The starting design was a 117-residue nanobody with no well-defined position on its target, a YlxR family protein from Chloroflexota. All structures and binding changes described here were computed, not observed in experiments.

Target sequence: MRTSSRPAAGGRPRPQRTCVACRQEADQSSLVRIVRTAEGRVQVDERGKAAGRGAYLHPSAACWQRGVAGPLQGALRVTLEESDREALRAYAGRFTAPGADGHTDGDIEASV

Starting nanobody: QVQLVESGGGLVQAGDSLRLSCAASGRTDDIILMGWFRQAPGKERERVASISGSSGSTDYADSVKGRFTISRDNAKRTLYLQMNTLKPEDTAVYYCAALSSEVKLYWGQGTQVTVSS

Modelled complex:
């Protein structure tokens, strides 16, 4: 089980989680949860209710590109097939539009 | 599993509008994202627009912002793309895509949109 906590400061605690890509802490509600199911498959858990080992990523193309390249596999203890990576990149594309200045999804200064 | 069938493509003149539809069937209750992609001759497939299944939030490629509108009718399990002020550079095969929460990406067979000047 991953633990990520900070001491309560006397108010209502807001759950904190660490993005597996950039290693920065953030409110759980600001991150996208990805889980490994009992069948060993990967699931994006937008509602935060799915059972299983979870990992978190910022809703940004940069964090998803980095996370899919390695850290997400380690955090979930799962092997990502190319089809899994393709689907996760498609999900991440909603955070940035493809276009002339898109260097997200790993398209940094890529020529045609 | 999910099946997607696009319709509404065709040949139009620059400045015209078209509305694409994508009928989804099968197990659609775990779809977390739907979207439209397009592929012009000699180019890679690119995302045009997407809509989140849970929040309904939308996102658009810069090249279509203000001209295209993605929408969804959950009762009919249909995704739409309203394309206004079409330009020759919008010519492409348009594909509907759906992503399940189990990280499975489904594609339709595509519908051709041709915009002549």
């Amino acid at each position: 089980m991953r633990t990520s906590s900070r001491p309560a400061a006397g108010g209502r605690p807001r759950p904190q989680r660490t993005c597996v890509a950039c290693r920065q802490e953030a409110d759980q509600s600001s991150l996208v949860r990805i889980v490994r199911t009992a069948e060993g498959r990967v699931q994006v858990d937008e509602r935060g209710k799915a059972a299983g080992r979870g990992a978190y990523l910022h809703p940004s193309a940069a964090c998803w590109q980095r996370g899919v390249a390695g850290p997400l596999q380690g955090a979930l203890r799962v092997t990502l097939e190319e089809s899994d990576r393709e689907a996760l990149r498609a999900y991440a594309g909603r955070f940035t539009a493809p276009g002339a200045d898109g260097h997200t999804d790993g398209d940094i200064e890529a020529s045609v | 599993q999910v099946q997607l069938v696009e319709s509404g493509g065709g040949l139009v003149q620059a400045g015209d509008s078209l509305r694409l539809s994508c009928a989804a069937s099968g197990r659609t209750d775990d779809i977390i994202l739907m979207g439209w992609f397009r592929q012009a001759p000699g180019k890679e497939r690119e995302r045009v627009a997407s809509i989140s299944g849970s929040s309904g939030s939308t996102d658009y490629a810069d090249s279509v912002k203000g001209r295209f509108t993605i929408s969804r009718d959950n009762a009919k399990r249909t995704l739409y793309l309203q394309m206004n002020t079409l330009k020759p550079e919008d010519t492409a095969v348009y594909y509907c895509a759906a992503l399940s929460s189990e990280v499975k990406l489904y594609w339709g067979q595509g519908t051709q949109v041709t915009v002549s000047s």

Each round edited the parent sequence, the best design up to that point. Numbering is sequential along each chain and follows no antibody scheme.

## Round 1: positions 52, 54 and 101

It seemed that changing serine 52 to glycine and serine 54 to leucine in CDR2, with serine 101 to glycine in CDR3, left predicted affinity lower. Neither version docked reliably, so contacts offered no explanation. The parent sequence stayed.

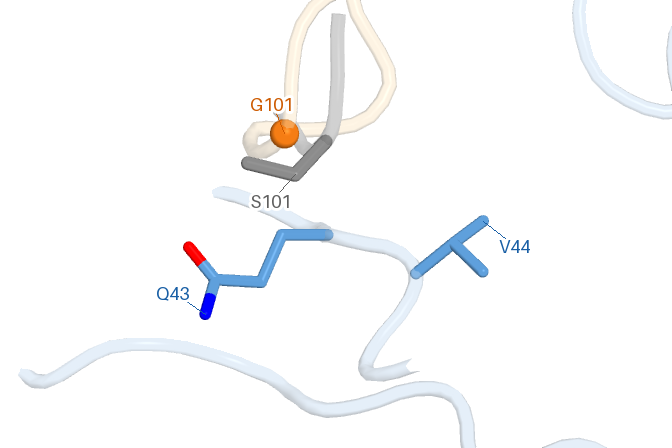
Serine 101 to glycine near target Gln43 and Val44, with the old side chain gray, the new orange and target residues blue. Only one of the repeated predictions is pictured each time, with dashes for its possible hydrogen bonds; the text follows the consensus of the predictions, so the two can differ.

## Round 2: position 101

With serine 101 to leucine alone, the binder was predicted to bind less tightly. The larger, hydrophobic side chain brought no defined placement and was dropped.

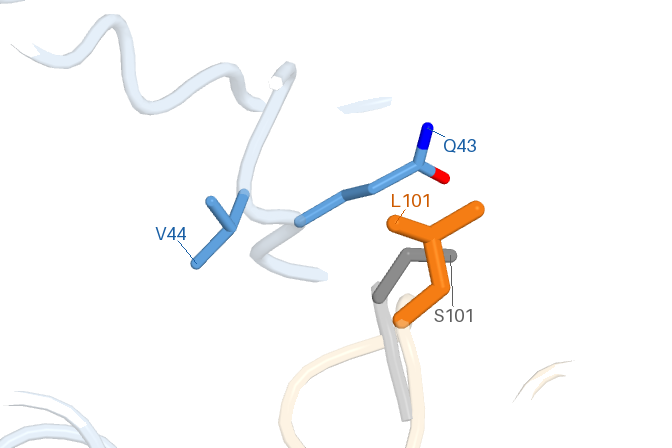
Serine 101 to leucine, with target Gln43 and Val44.

## Round 3: positions 50, 54 and 57

Three CDR2 edits, serine 50 to phenylalanine, serine 54 to glycine and serine 57 to alanine, worsened modelled binding. Each removed a hydroxyl, but docking remained too uncertain to suggest a cause. None was kept.

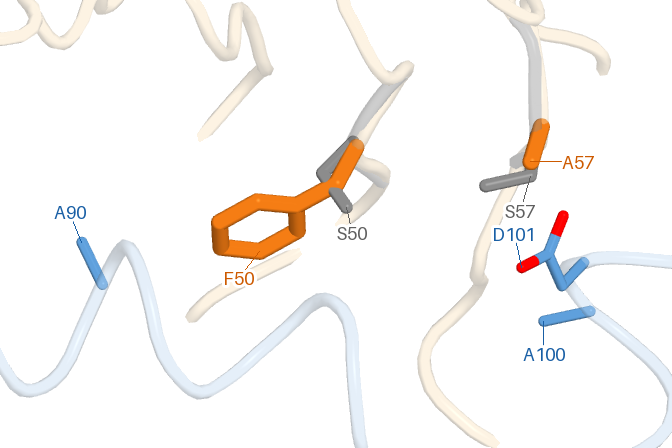
Serine 50 to phenylalanine and serine 57 to alanine, with the old binder overlaid on the new pose near target Ala90, Ala100 and Asp101.

## Round 4: position 32

Changing isoleucine 32 to serine in CDR1 seemed to leave computed affinity lower. The edit removed hydrophobic surface, though there was still no dependable interface to interpret. Ile32 was retained.

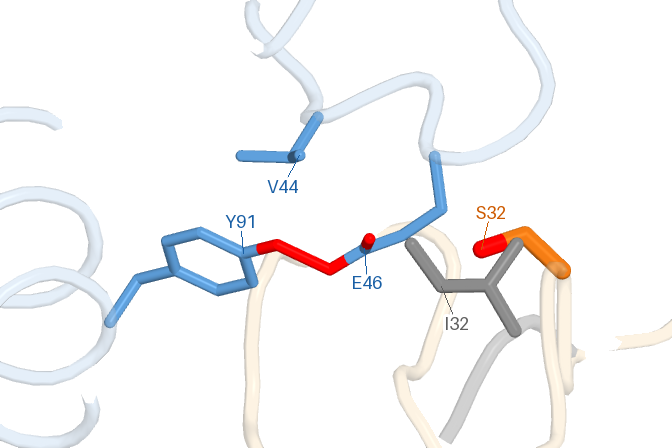
Isoleucine 32 to serine, with target Val44, Glu46 and Tyr91.

## Round 5: positions 59 and 99

With aspartate 59 to asparagine in CDR2 and leucine 99 to isoleucine in CDR3, the binder was predicted to bind more tightly. A defined pose emerged. The neutral Asn59 lay against target Arg94 and hydrogen-bonded to its backbone, while Ile99 rested on Ala90 and Tyr91 of the same target helix. Both edits entered the parent sequence, their separate contributions unresolved.

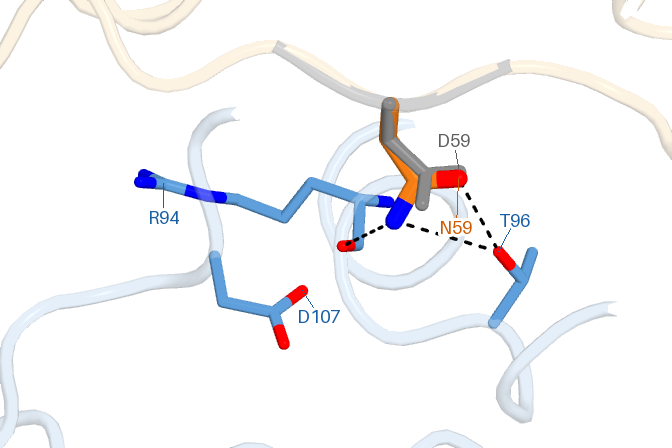
Aspartate 59 to asparagine, with the old binder overlaid on the new pose near target Arg94, Thr96 and Asp107.

## Round 6: position 34

The CDR1 edit methionine 34 to leucine improved modelled binding and was carried forward. Neither residue consistently touched the target, so the effect was presumably indirect. Binder Asn59 gained a hydrogen bond to the backbone of target Thr96, while binder Glu102 lost its salt bridge to target Arg41 and binder Leu105 left target Ala90.

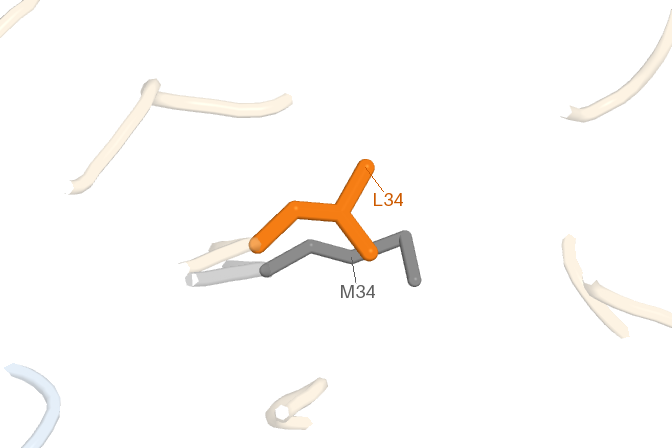
Methionine 34 to leucine, with no target residue near enough to draw.

## Round 7: positions 58, 59 and 103

It seemed that threonine 58 to isoleucine and asparagine 59 to histidine in CDR2, with valine 103 to isoleucine in CDR3, left predicted affinity much lower. Position 58 made no lasting contact either way. His59 met target Arg94 and hydrogen-bonded to Thr96, but no longer through the target backbone. Ile103 exchanged target Gln43 for Val44 while keeping Val42, Asp84, Ala87 and Leu88. Although binder Glu102 regained its salt bridge, the set was discarded.

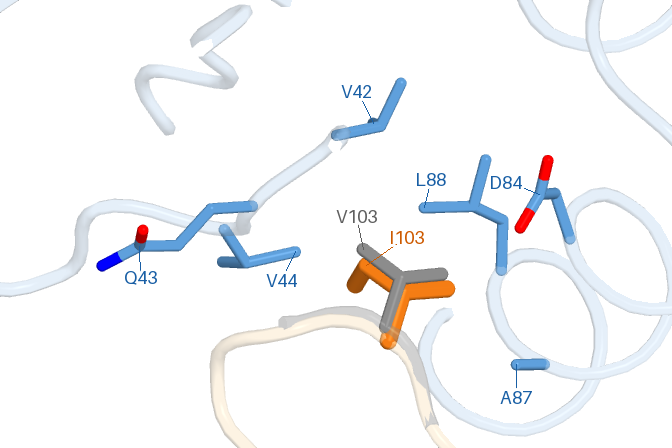
Valine 103 to isoleucine, with target Val42, Gln43, Val44, Asp84, Ala87 and Leu88.

## Round 8: positions 33, 52 and 55

With leucine 33 to isoleucine in CDR1, plus serine 52 to threonine and serine 55 to threonine in CDR2, the binder was predicted to bind far less tightly. Previously, Leu33 had leaned on target Tyr91 and Arg94, Ser52 had hydrogen-bonded to that arginine, and Ser55 had grazed it. The variant could not be placed reliably, perhaps because side chains branching near the backbone crowded this patch. The parent sequence stood.

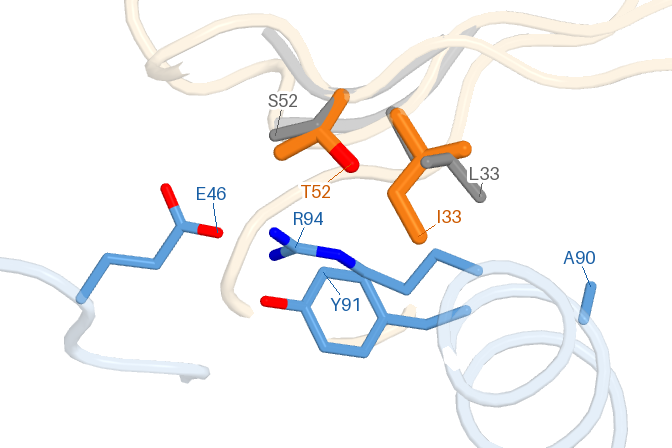
Leucine 33 to isoleucine and serine 52 to threonine, overlaid on the earlier pose near target Glu46, Ala90, Tyr91 and Arg94.

## Round 9: position 54

Changing serine 54 to arginine worsened modelled binding. The serine had hydrogen-bonded to target Glu46, whereas the arginine reached target Glu109 without forming a salt bridge. The binder moved, bringing its Lys104 near the similarly positive target Arg41. A short donor probably fitted better, and Ser54 was kept.

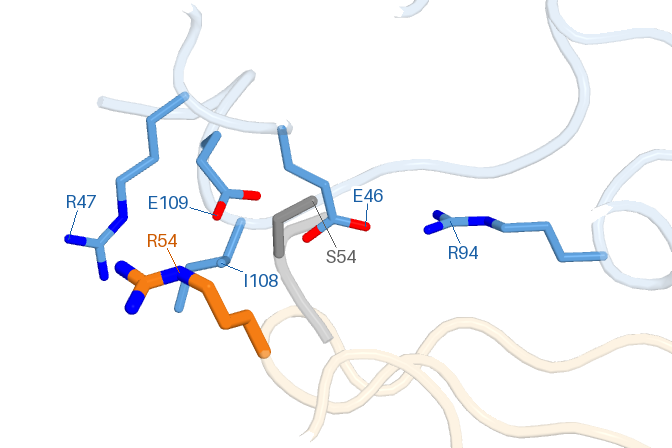
Serine 54 to arginine, with target Glu46, Arg47, Arg94, Ile108 and Glu109.

## Round 10: positions 53, 57 and 101

Together, glycine 53 to threonine and serine 57 to aspartate in CDR2, with serine 101 to arginine, seemed to leave computed affinity higher. Position 53 remained without a stable contact, and Asp57, like the serine, only brushed target Arg94. Arg101 preserved a backbone-to-backbone hydrogen bond with target Val44 and added contact with Gln43. As the binder resettled, its Glu102 also met target Gln43 and its Leu105 regained target Ala90. All three edits joined the parent sequence.

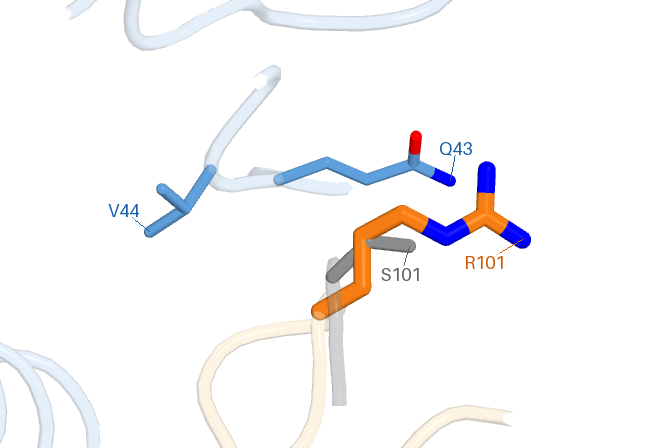
Serine 101 to arginine, with target Gln43 and Val44.

## Round 11: position 99

With isoleucine 99 to leucine, a reversion, the binder was predicted to bind far less tightly. Leucine still touched target Tyr91 but traded Ala90 for Ala87. Because the two residues are isomers, shape probably mattered more than hydrophobicity on this helix face. Ile99 stayed.

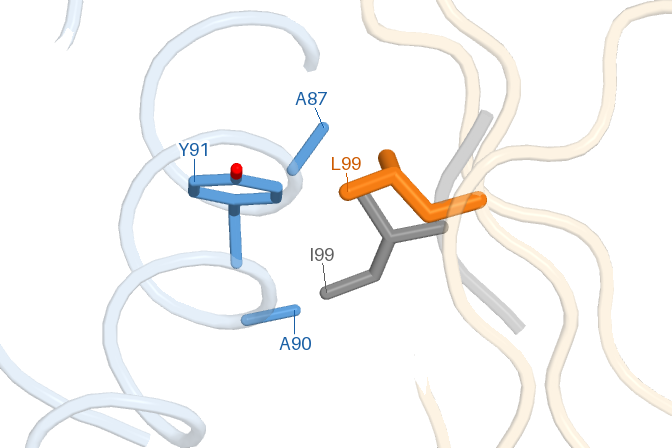
Isoleucine 99 to leucine, with target Ala87, Ala90 and Tyr91.

## Round 12: positions 59, 99 and 101

Combining asparagine 59 to histidine, isoleucine 99 to threonine and arginine 101 to asparagine greatly worsened modelled binding. His59 kept the hydrogen bond to the target's Thr96 backbone but lost Arg94. The smaller, polar Thr99 only skimmed target Ala87, Ala90 and Tyr91, and Asn101 held target Val44 but lost Gln43. Any of these losses could have contributed, and the edits were dropped.

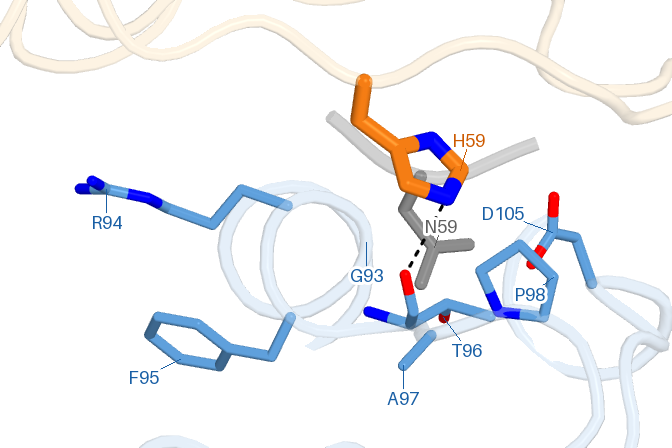
Asparagine 59 to histidine, with target Gly93 through Pro98 and Asp105.

## Round 13: position 105

It seemed that leucine 105 to isoleucine in CDR3 left predicted affinity much lower. Leucine had spanned target Glu86, Ala87 and Ala90, while isoleucine missed Ala90. Its branch point may have fitted the helix poorly, although losing that contact had been tolerated in round 6. Leu105 remained.

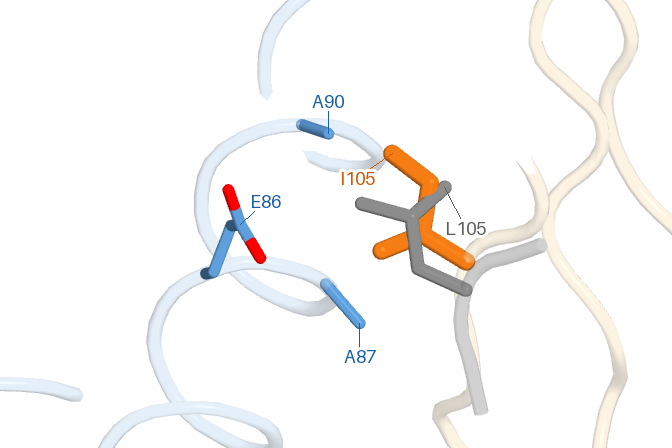
Leucine 105 to isoleucine, with target Glu86, Ala87 and Ala90.

## Round 14: position 55

With serine 55 to aspartate, the binder was predicted to bind more tightly. A glancing contact with target Arg94 became a salt bridge, the likely source of the gain. In the binder's framework, Arg47 also picked up contact with target Thr96 and a salt bridge to target Asp101, and Asp62 hydrogen-bonded to the backbone of target Gly99. This became the parent sequence.

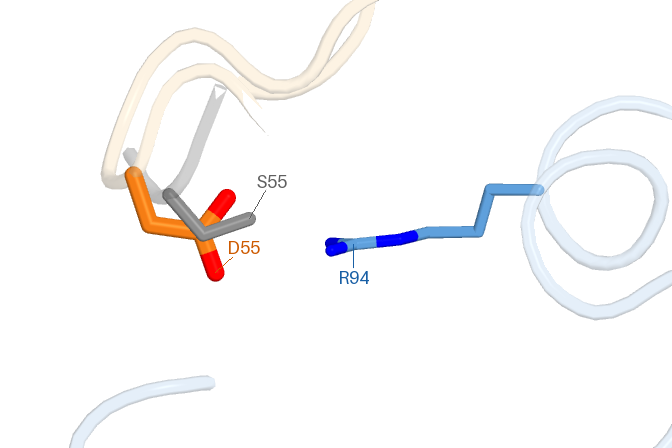
Serine 55 to aspartate, with target Arg94.

## Round 15: positions 54 and 59

Pairing serine 54 to asparagine with asparagine 59 to tyrosine worsened modelled binding. Asn54 gave up the hydrogen bond to target Glu46, only lightly touching that residue and target Arg47. The bulky Tyr59 lay on target Thr96 without asparagine's hydrogen bonds. Binder Arg47 lost target Thr96 and Asp101, and binder Asp62 lost a hydrogen bond to the latter. Neither edit was kept.

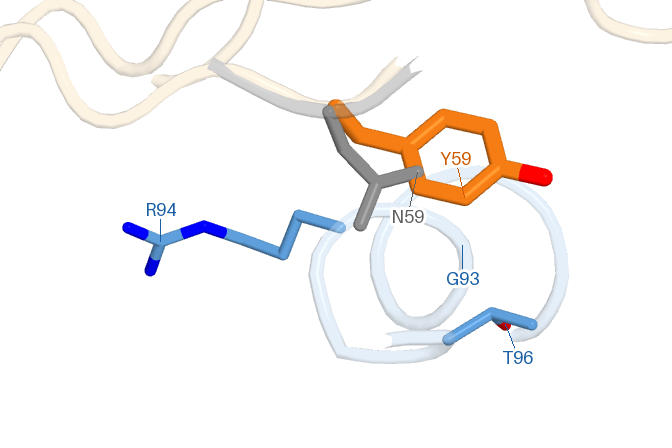
Asparagine 59 to tyrosine, with the old binder overlaid on the new pose near target Gly93, Arg94 and Thr96.

## Round 16: positions 33, 59 and 101

Leucine 33 to phenylalanine, asparagine 59 to glutamine and arginine 101 to serine together seemed to leave computed affinity much lower. Phe33 kept target Tyr91 but lost Arg94, the longer Gln59 held target Arg94 but not Thr96, and Ser101 lost target Gln43. Salt bridges from binder Arg47 to target Asp101 and binder Asp57 to target Arg94 disappeared. New contacts from binder Ser52 and Ile99 apparently did not compensate, and the set was discarded.

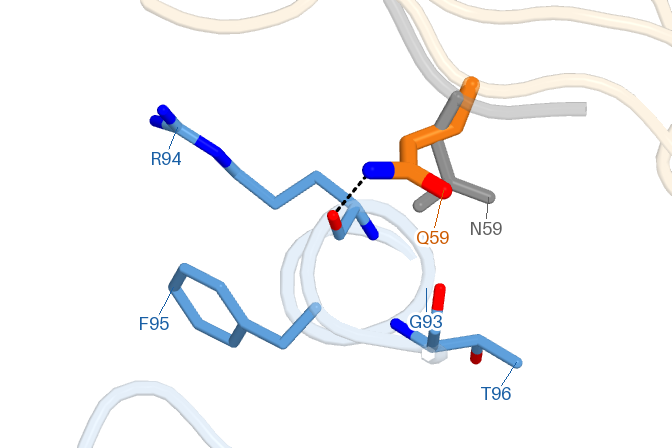
Asparagine 59 to glutamine, with target Gly93, Arg94, Phe95 and Thr96.

## What the predictions favor

The best design came from round 14. It had a well-defined computed interface and was predicted to bind far better than the starting nanobody.

Final nanobody: QVQLVESGGGLVQAGDSLRLSCAASGRTDDIILLGWFRQAPGKERERVASISTSDGDTNYADSVKGRFTISRDNAKRTLYLQMNTLKPEDTAVYYCAAISREVKLYWGQGTQVTVSS

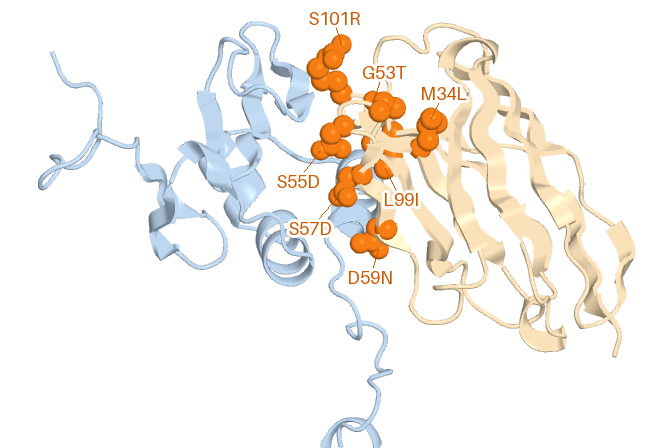
The final complex, with the target pale blue, the binder pale orange and side chains differing from the start as orange spheres.

The predictions favored close-fitting aliphatic side chains against the target helix from Asp84 to Tyr91 and the neighboring strand. Binder Ile32, Leu33, Ile99, Val103 and Leu105 supplied them, and swapping leucine and isoleucine at 99 or 105 was enough to weaken modelled binding greatly. Binder Arg101 hydrogen-bonded to the strand through its backbone and covered target Gln43.

Target Arg94 anchored the polar side, forming salt bridges with binder Asp55 and Asp57, though only Asp55 was tested alone. Binder Asn59 bonded to the backbone of target Arg94 and Thr96, binder Ser54 to target Glu46, and framework Arg47 and Asp62 engaged the target loop around Asp101. The predictions favored keeping positions 54 and 59 short and polar, and avoiding arginine at 54. Every design with a larger residue at 59 also fared worse, although each carried other edits.